# Side-chain substitutions in an antibody Fv directed at an HMA domain

A small surface that mixes carboxylates, histidine, cysteines and exposed backbone poses a chemical problem: a binder must compensate for the water it displaces from polar groups while finding enough nonpolar surface to pack against. Here that surface belonged to an HMA domain-containing protein from Actinomycetes, and the binder was an antibody Fv. All structures and binding effects were computed rather than measured, and may be mistaken.

Target sequence: MSETTTYTVTGMTCEHCAASVTEEISELAGVEGVDVVVETGAVTVTSAAPLDESAVRAAVEEAGYALA

Starting design: VH: QVQLVQSGAEVKKPGASVKVSCKASGYTFTDYDINWVRQATGQGLEWMGWIYRSGRYTGYAQKFQGRVTMTRNTSISTAYMELSSLRSEDTAVYYCARFYFEGRIDYMDYWGQGTTVTVSS VL: QSVLTQPPSVSAAPGQKVTISCSGSSSLFGRNSVSWYQQLPGTAPKLLIYDNNKRPSGIPDRFSGSKSGTSATLGITGLQTGDEADYYCGTSNSNPDNAYVFGGGTKLTVL

Predicted complex (target, then binder):
């Protein structure tokens, strides 16, 4: 059964930023989908199992942004 | 020296498709996005869309959705824009541009020379 | 929808100063920096100003930029006939169907 978790990411101001966050999170093991709403900073991740928040934080920071 | 060199002028009939290439040199191609911008004679710049540096993600202006496809081939440092179902209103010069972004800062710093596409019956 | 508004034309004599405005919504200008592009007749656009007020290498300091509130301004001093061009402001947008926005452009005539 897939899991869905919504994170708040700060610092994204454009759709190019959203693509960068999407790419980094999608590289985490078990990620099946990523949906980003730039206006709110909402990042919804669909995965096979619950993700380690520290792994998501590292991916977001690699893209140049911050997990709230 | 950063260069973007585009394919040559095209003359097309209504209903046809055109594919414009944009070959990059002088930088690491996979570090930058490519944007496509067109300009009809005597008109302003019109953003068409972009392709992310990995090639996995694209964004298209609403008016071109369903008619435009942007791709890139990283092994030959080339980006492509294909526009289908051409109309006379699509007659324009088409530019590719390298796009930089970091945080809140973004800009199109190097532009191709432009490709004239003429759609006439 | 957010639209960047520029005057359609401006003019001034050689040696004078001109400013070109670019007005946008708070959603555009509160989040992203503004760039300015110069398009000389018959040529591709060229980046003139980025990050509101920074010049790329090779752009002389008589070109300047600023942004305040919902407005950005390009300033050009010491006008030369070679400055006759179209000038566009541009900025990124958070709308996926319109991820980058140009102003309508301003034609500068040097009289």
């Amino acid at each position: 059964m897939s899991e869905t978790t919504t994170y708040t990411v700060t610092g994204m101001t454009c759709e190019h930023c959203a693509a960068s966050v999407t790419e980094e999170i999608s590289e985490l093991a078990g990620v099946e989908g990523v949906d980003v709403v730039v206006e709110t900073g909402a990042v919804t991740v669909t995965s096979a199992a619950p993700l380690d928040e520290s792994a998501v934080r590292a991916a977001v920071e690699e893209a140049g942004y911050a997990l709230a | 020296q950063v260069q973007l060199v585009q394919s040559g002028a095209e003359v097309k009939k209504p209903g046809a498709s055109v594919k414009v290439s944009c070959k990059a040199s002088g930088y690491t191609f996979t570090d930058y996005d490519i944007n496509w911008v067109r300009q009809a004679t005597g008109q302003g710049l019109e953003w068409m869309g972009w392709i992310y540096r990995s090639g996995r993600y694209t964004g298209y202006a609403q008016k071109f959705q369903g008619r435009v496809t942007m791709t890139r081939n990283t092994s030959i440092s080339t980006a492509y824009m294909e526009l289908s179902s051409l109309r006379s209103e699509d007659t324009a010069v088409y530019y590719c541009a390298r796009f930089y972004f970091e945080g809140r800062i973004d800009y199109m710093d190097y532009w191709g020379q432009g490709t004239t596409v003429t759609v006439s019956s | 929808q957010s639209v960047l508004t520029q005057p359609p034309s401006v003019s001034a004599a050689p040696g004078q100063k001109v400013t070109i405005s670019c007005s946008g919504s708070s959603s555009l200008f509160g989040r992203n920096s503004v760039s300015w592009y110069q398009q000389l007749p018959g040529t591709a656009p060229k980046l003139l100003i980025y990050d509101n007020n920074k010049r790329p290498s090779g752009i002389p300091d008589r070109f300047s930029g600023s942004k305040s509130g919902t407005s950005a301004t390009l300033g050009i001093t010491g006008l030369q006939t070679g400055d006759e061009a179209d000038y566009y402001c541009g900025t990124s947008n958070s709308n996926p169907d319109n991820a980058y926005v140009f102003g309508g452009g301003t034609k500068l005539t040097v009289l």

Numbering is sequential along each chain and follows no antibody scheme. Each variant was made from the best design so far and compared with it, and substitutions were carried forward only where stated.

## 1. Heavy-chain G103S, light-chain R31I

Heavy-chain G103, in CDR-H3, grazed target T13, C17 and Y65. Light-chain R31, in CDR-L1, lay against target T13 and hydrogen-bonded to the backbone of M12 and V38. Carrying G103S/R31I, the binder was predicted to attach with about equal firmness.

The serine made a backbone hydrogen bond to target T13, while the isoleucine kept only the T13 packing. Gain and loss may have offset each other.

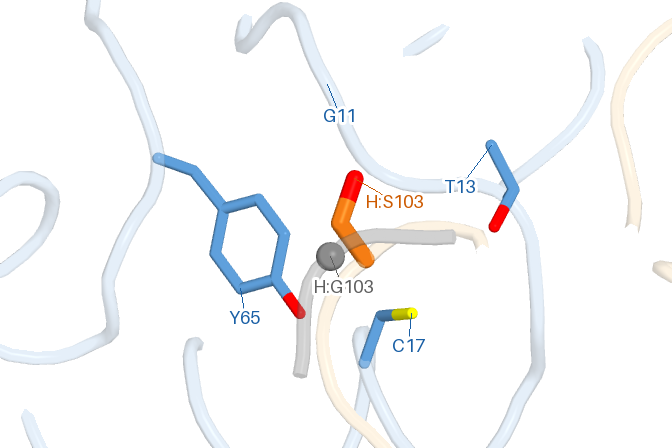
Heavy-chain G103S with target G11, T13, C17 and Y65; the old side chain is gray, the new one orange and target residues blue. The close-ups each come from a single predicted structure, whose polar contacts are dashed; the text follows the consensus of the predictions, so the two can differ.

## 2. Heavy-chain W50H, light-chain N95K

Heavy-chain W50, in CDR-H2, covered target E15, H16 and A19, and light-chain N95, in CDR-L3, brushed E15. By the model's reckoning, the W50H/N95K variant was a weaker binder than the best design so far.

It could not be placed reliably on the target. Losing the broad indole ring was a plausible cause, although the lysine may have contributed.

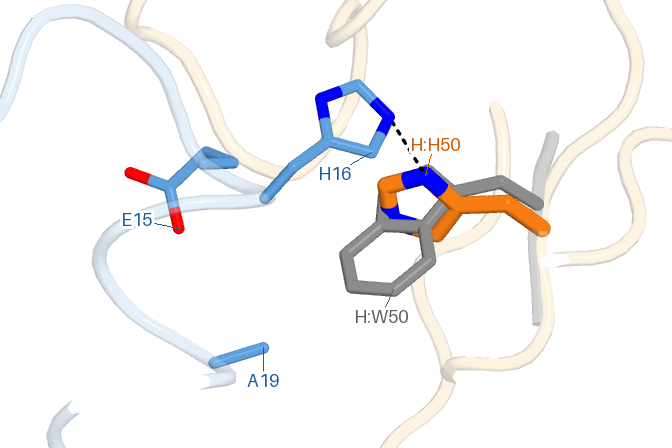
Heavy-chain W50H with target E15, H16 and A19.

## 3. Light-chain S94M

Light-chain S94, in CDR-L3, rested against target V38. Where S94M was made, predicted affinity was roughly preserved.

Methionine met the same valine. Elsewhere, heavy-chain D33 and R56 gained packing on target H16 and E23, respectively, and light-chain R31 lost its packing on T13. The longer side chain apparently added little.

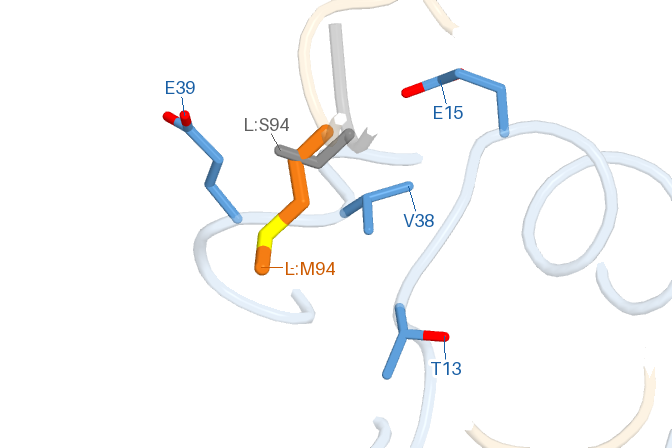
Light-chain S94M with target T13, E15, V38 and E39.

## 4. Heavy-chain Y52R/F101Y

Heavy-chain Y52, in CDR-H2, lay across target A19, S20 and E23, while F101, in CDR-H3, contacted target H16 and S20. Set against the best design so far, Y52R/F101Y outperformed it in the prediction and was carried forward.

The arginine packed against target A19 and E23, hydrogen-bonded to S20 and formed a salt bridge with E23, while the new tyrosine stayed on H16. Heavy-chain R56 gained a salt bridge to target E27, and heavy-chain D106 a hydrogen bond and packing with H16. Some packing on A19 was lost, as was the bond from heavy-chain S54 to E23. Charge pairing with the acidic helix probably helped, though the two substitutions were not separated here.

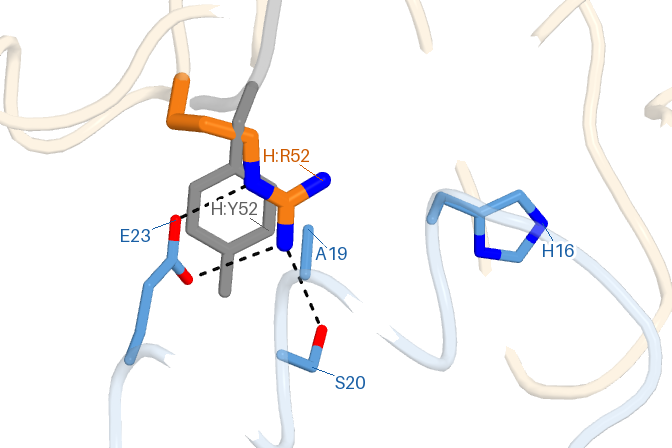
Heavy-chain Y52R with target H16, A19, S20 and E23.

## 5. Heavy-chain Y57F

Heavy-chain Y57, in CDR-H2, leaned on target E23. In this binder, Y57F boosted predicted binding and was kept.

Phenylalanine contacted target T22 as well as E23. Without its hydroxyl, the ring may have fitted their aliphatic portions at a lower cost in displaced water.

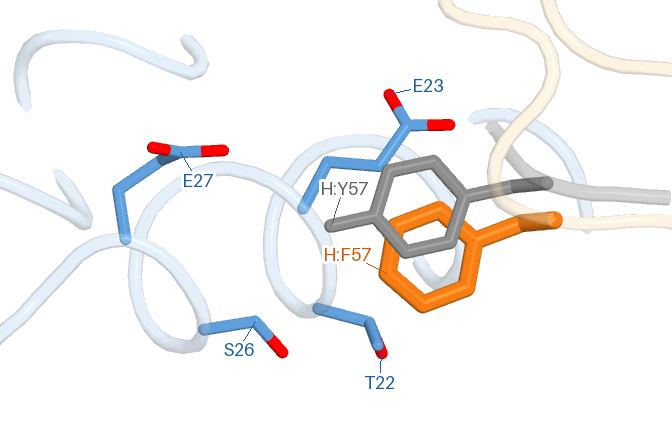
Heavy-chain Y57F with target T22, E23, S26 and E27.

## 6. Heavy-chain G103Y

Heavy-chain G103 made only glancing contact with target H16, C17 and Y65. Once the binder acquired G103Y, the complex was expected to be less stable.

The tyrosine packed against target Y65 and heavy-chain R52 gained a hydrogen bond to H16, but heavy-chain D106 lost its hold on that histidine. This loss may have outweighed the gains.

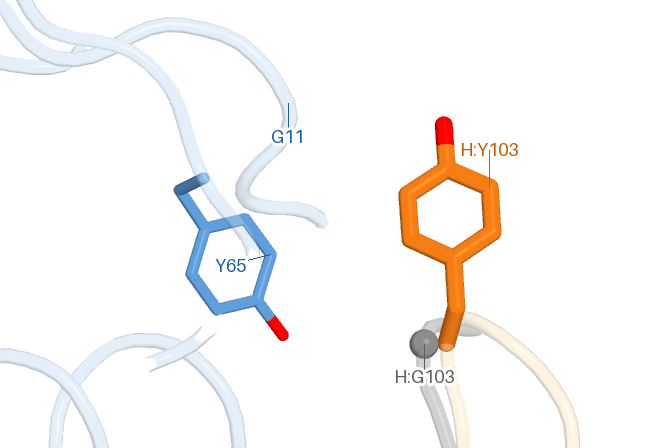
Heavy-chain G103Y with target G11 and Y65.

## 7. Heavy-chain R52Y

Heavy-chain R52 touched target A19, hydrogen-bonded to S20 and paired its charge with E23. Carrying the reversion R52Y, the binder was predicted to attach far less firmly.

Tyrosine packed against the same residues, with a hydrogen bond to E23 replacing the salt bridge. Heavy-chain D33, W50 and R53 gained contacts, but heavy-chain D106 left target H16 and light-chain R31 left T13. In this background, the charge pair and the arrangement around it appeared important.

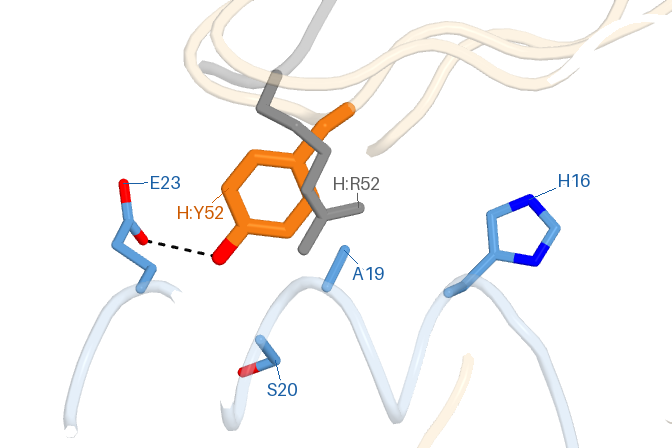
Heavy-chain R52Y with target H16, A19, S20 and E23.

## 8. Heavy-chain W50R/R52T/S54F/R104K

Heavy-chain W50 covered target E15 and H16, and R52 engaged target A19, S20 and E23. Heavy-chain S54 had no steady partner, and R104, in CDR-H3, touched target T13. By the model's reckoning, W50R/R52T/S54F/R104K gave a much weaker binder.

No dependable binding geometry emerged. Removing both the indole and the salt-bridging arginine probably undermined the grip of CDR-H2, but no single substitution could be blamed.

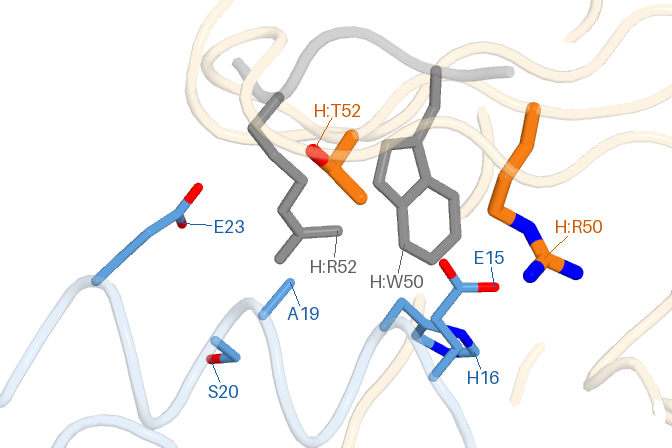
Heavy-chain W50R/R52T with target E15, H16, A19, S20 and E23.

## 9. Light-chain N93T

Light-chain N93, in CDR-L3, shared a backbone-to-backbone hydrogen bond with target E15. Where N93T was made, computed affinity climbed, and the substitution was retained.

Threonine made the same bond, so the contacts did not explain the gain. Its β-branched side chain may have steadied the loop.

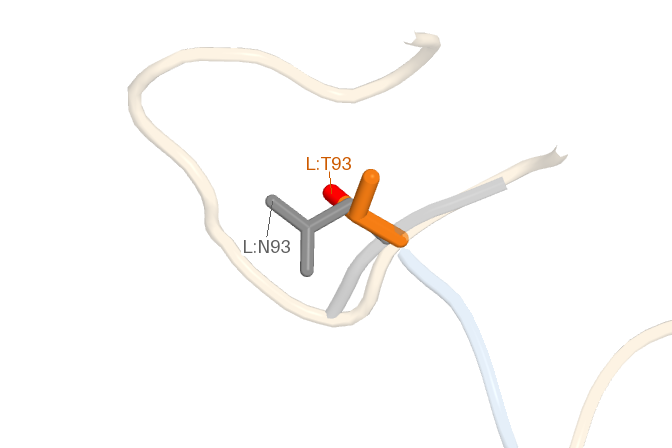
Light-chain N93T, with no target residue near enough to be drawn.

## 10. Heavy-chain F57Y/G103Y

Heavy-chain F57 rested on target E23, and heavy-chain G103 skimmed H16, C17 and Y65. The F57Y/G103Y variant underperformed the best design so far in predicted binding.

The new tyrosines met target E23 and Y65, respectively, and heavy-chain D106 again lost H16. Each direction of change had been unfavorable earlier, so both may have contributed.

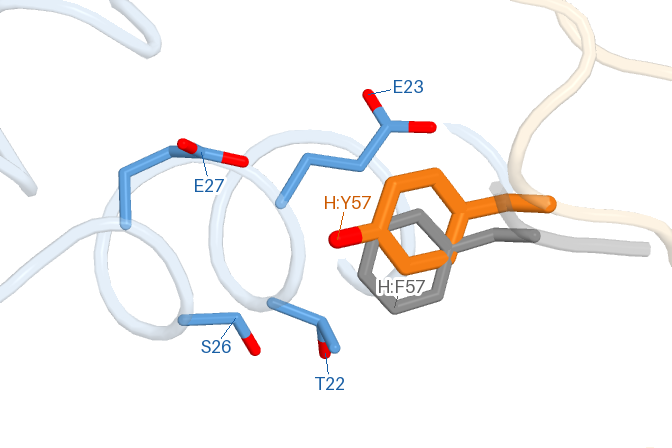
Heavy-chain F57Y with target T22, E23, S26 and E27.

## 11. Heavy-chain R53L/D106S, light-chain S92R/S94D

Heavy-chain R53 had no consistent contact, whereas D106 packed against and hydrogen-bonded to target H16. Light-chain S92 touched target C14, and light-chain S94 touched V38 and hydrogen-bonded to E39. Together, the substitutions sharply reduced modelled binding.

The binder's position was left uncertain. Possible causes included removal of the histidine's partner, crowding at target C14 by arginine, and repulsion between the new aspartate and target E39.

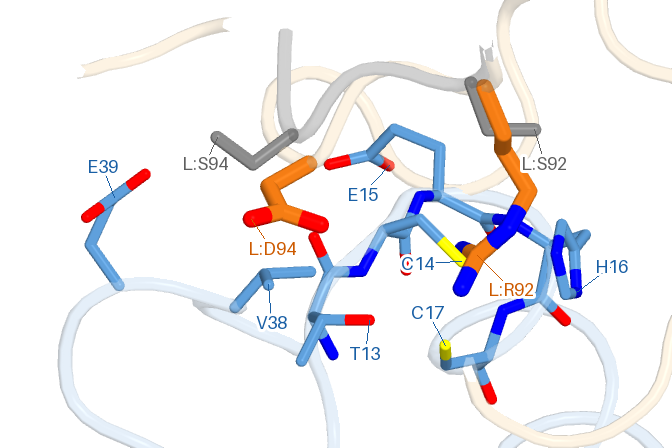
Light-chain S92R/S94D laid onto the earlier design's pose, with target residues including C14, E15, V38 and E39.

## 12. Heavy-chain W50K

Heavy-chain W50 lay over target E15 and H16. Once the binder acquired W50K, the complex was predicted to be far less stable.

The model found no convincing placement. Although lysine might have been attracted to the glutamate, a flexible charged chain apparently could not replace a broad, flat ring.

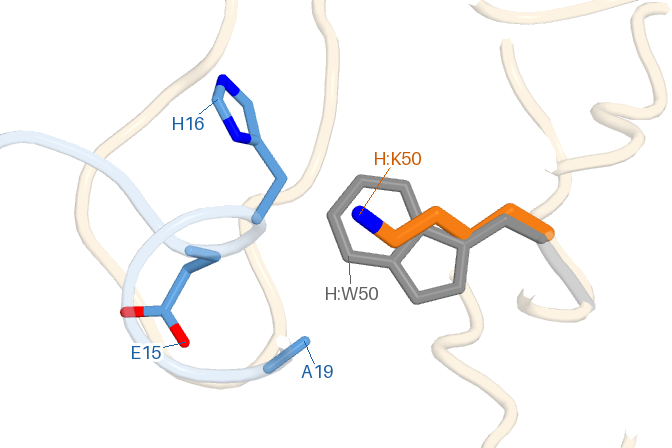
Heavy-chain W50K laid onto the earlier design's pose, with target E15, H16 and A19.

## 13. Heavy-chain G103Y

Heavy-chain G103, still just grazing target H16, C17 and Y65, was substituted alone with light-chain T93 now present. Carrying G103Y, the binder was expected to attach less firmly.

The ring again reached target Y65 while heavy-chain D106 lost H16, suggesting the same poor trade. Variant 10 therefore did not need F57Y to fall behind.

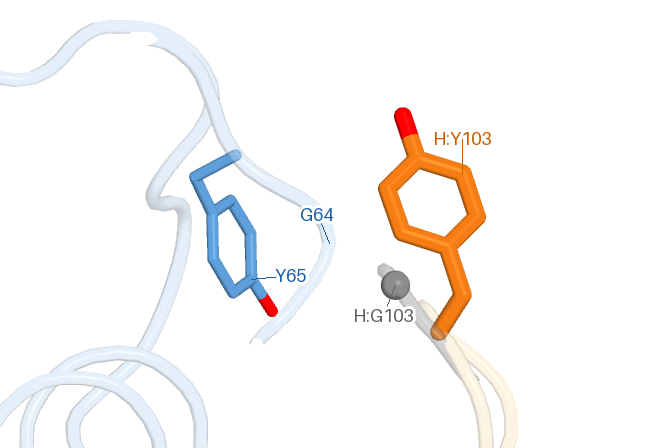
Heavy-chain G103Y with target G64 and Y65.

## 14. Heavy-chain D31S/R52H/Y101F, light-chain T93N

Heavy-chain D31, in CDR-H1, had no regular partner, R52 engaged target A19, S20 and E23, and heavy-chain Y101 touched H16. Light-chain T93 bonded to the backbone of target E15. By the model's reckoning, the combined variant was a far weaker binder.

Its contacts could not be assigned with confidence. It removed several previously adopted residues at once, and histidine, shorter than arginine and mostly neutral, was probably a poorer partner for target E23.

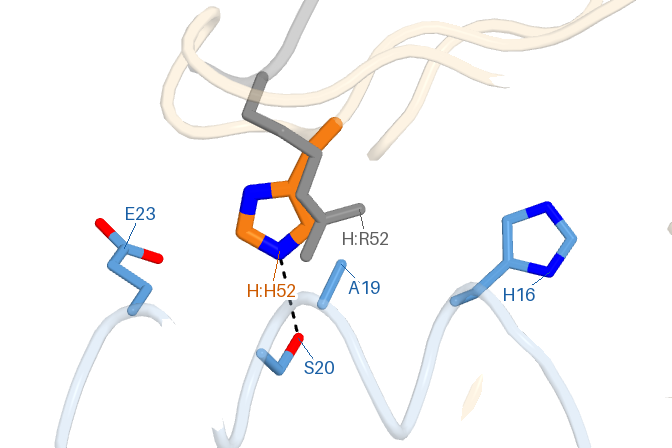
Heavy-chain R52H with target H16, A19, S20 and E23.

## 15. Heavy-chain R52Y/G103Y, light-chain F29I/N98D

Heavy-chain R52 held target A19, S20 and E23, and heavy-chain G103 brushed H16, C17 and Y65. Light-chain F29 (CDR-L1) and N98 (CDR-L3) made no steady target contact. Where all four substitutions were made, predicted affinity climbed, and the set was carried forward.

Heavy-chain Y52 packed where the arginine had bound and hydrogen-bonded to target E23. Heavy-chain Y103 now covered target T10 and G11 as well as Y65, and hydrogen-bonded to T10. Target H16 exchanged its hydrogen bond with heavy-chain D106 for bonds with heavy-chain D33 and N35. The salt bridge to target E27 and the packing of heavy-chain F57 on E23 were lost.

Both tyrosines had been unfavorable singly, so their value seemed to depend on context. The new light-chain residues also lacked steady contacts, but may have reshaped the loops indirectly. No single substitution could be credited.

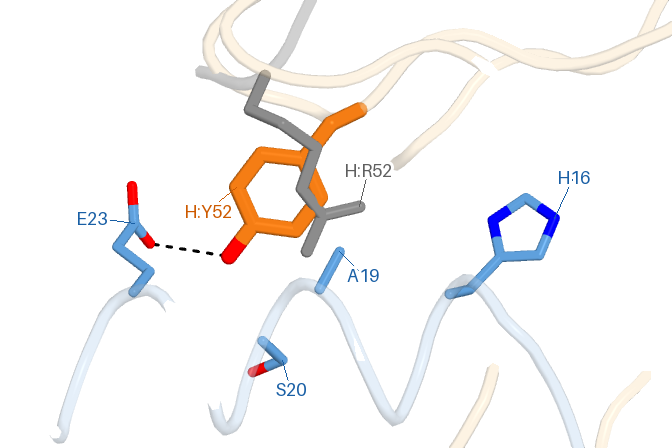
Heavy-chain R52Y with target H16, A19, S20 and E23.

## 16. Heavy-chain Y52H/Y101F/Y103G/R104E

In the heavy chain, Y52 contacted target A19, S20 and E23; Y101 met target H16 and C17; Y103 covered target T10, G11 and Y65; and R104 shared a backbone hydrogen bond with target G11. In the prediction, Y52H/Y101F/Y103G/R104E fell far short of the best design so far.

No reliable complex was obtained. Reduced aromatic surface and a charge reversal facing an acidic target were both plausible causes.

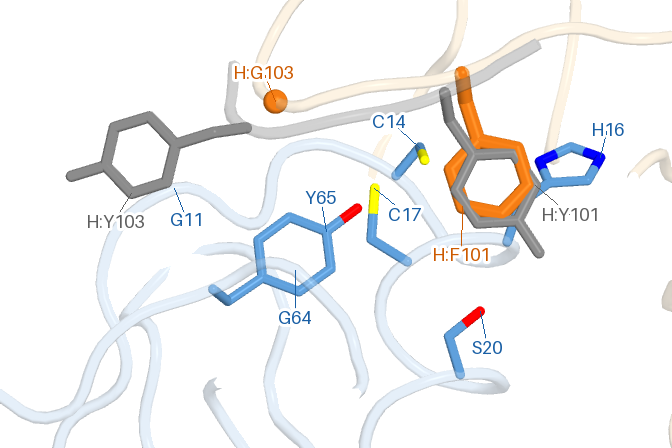
Heavy-chain Y101F/Y103G with target residues including G11, H16, C17 and Y65.

## 17. Light-chain N32H/A99Y

Light-chain N32, in CDR-L1, lightly touched target T13, and A99, in CDR-L3, sat against target E15. In this binder, N32H/A99Y greatly reduced predicted binding.

The binding geometry remained unresolved. Tyrosine may have been too large for the alanine's space, although an effect of the histidine could not be excluded.

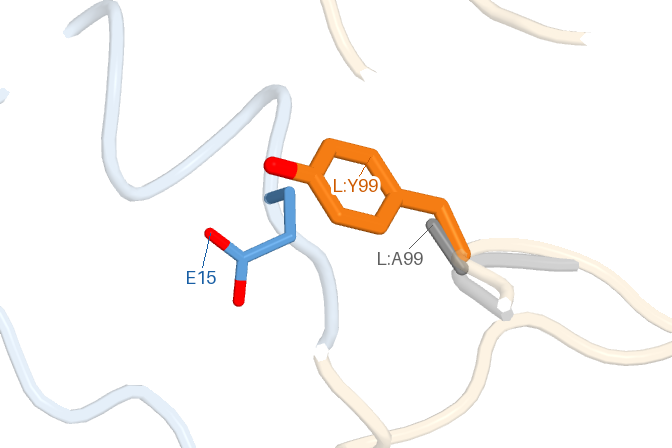
Light-chain A99Y laid onto the earlier design's pose, with target E15.

## The final design and the preferences of the site

Variant 15 was the best overall, differing from the start by heavy-chain Y57F/F101Y/G103Y and light-chain F29I/N93T/N98D. It was predicted to bind far better than the starting design, with moderate confidence in its interface.

Final design: VH: QVQLVQSGAEVKKPGASVKVSCKASGYTFTDYDINWVRQATGQGLEWMGWIYRSGRFTGYAQKFQGRVTMTRNTSISTAYMELSSLRSEDTAVYYCARFYYEYRIDYMDYWGQGTTVTVSS VL: QSVLTQPPSVSAAPGQKVTISCSGSSSLIGRNSVSWYQQLPGTAPKLLIYDNNKRPSGIPDRFSGSKSGTSATLGITGLQTGDEADYYCGTSTSNPDDAYVFGGGTKLTVL

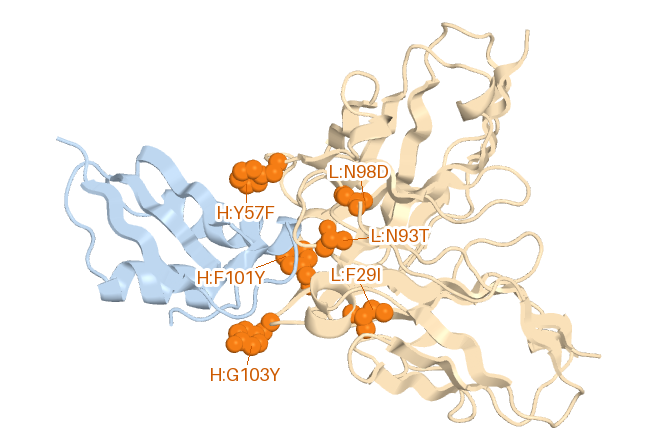
The final complex, with the target pale blue, the binder pale orange and side chains that differ from the start as orange spheres.

The predictions favored aromatic packing around target H16, supplied by heavy-chain W50, F99 and Y101, with polar partners for the histidine at heavy-chain D33 and N35. Along target A19 to E23, they favored phenylalanine at heavy-chain 57 and a large hydrogen-bonding residue at 52. Arginine suited the earlier designs, whereas tyrosine suited the final combination, in which heavy-chain R53 supplied the salt bridge to E23. Tyrosine at heavy-chain 103 was favored only in that combination, where it reached target T10 and G11.

In the light chain, the preferred design kept R31 bonded to the backbone of target M12 and V38, threonine at 93, and compact residues at 92, 94, 96 and 99 against target C14, E15, V38 and E39, although 94 also tolerated methionine.

The predictions argued most directly against trading heavy-chain W50 for lysine, and every variant lacking that tryptophan fared worse. With less certainty, because the substitutions came in groups, they also disfavored histidine or threonine at heavy-chain 52, bulk at light-chain 92 or 99, and acidic residues at light-chain 94 or heavy-chain 104.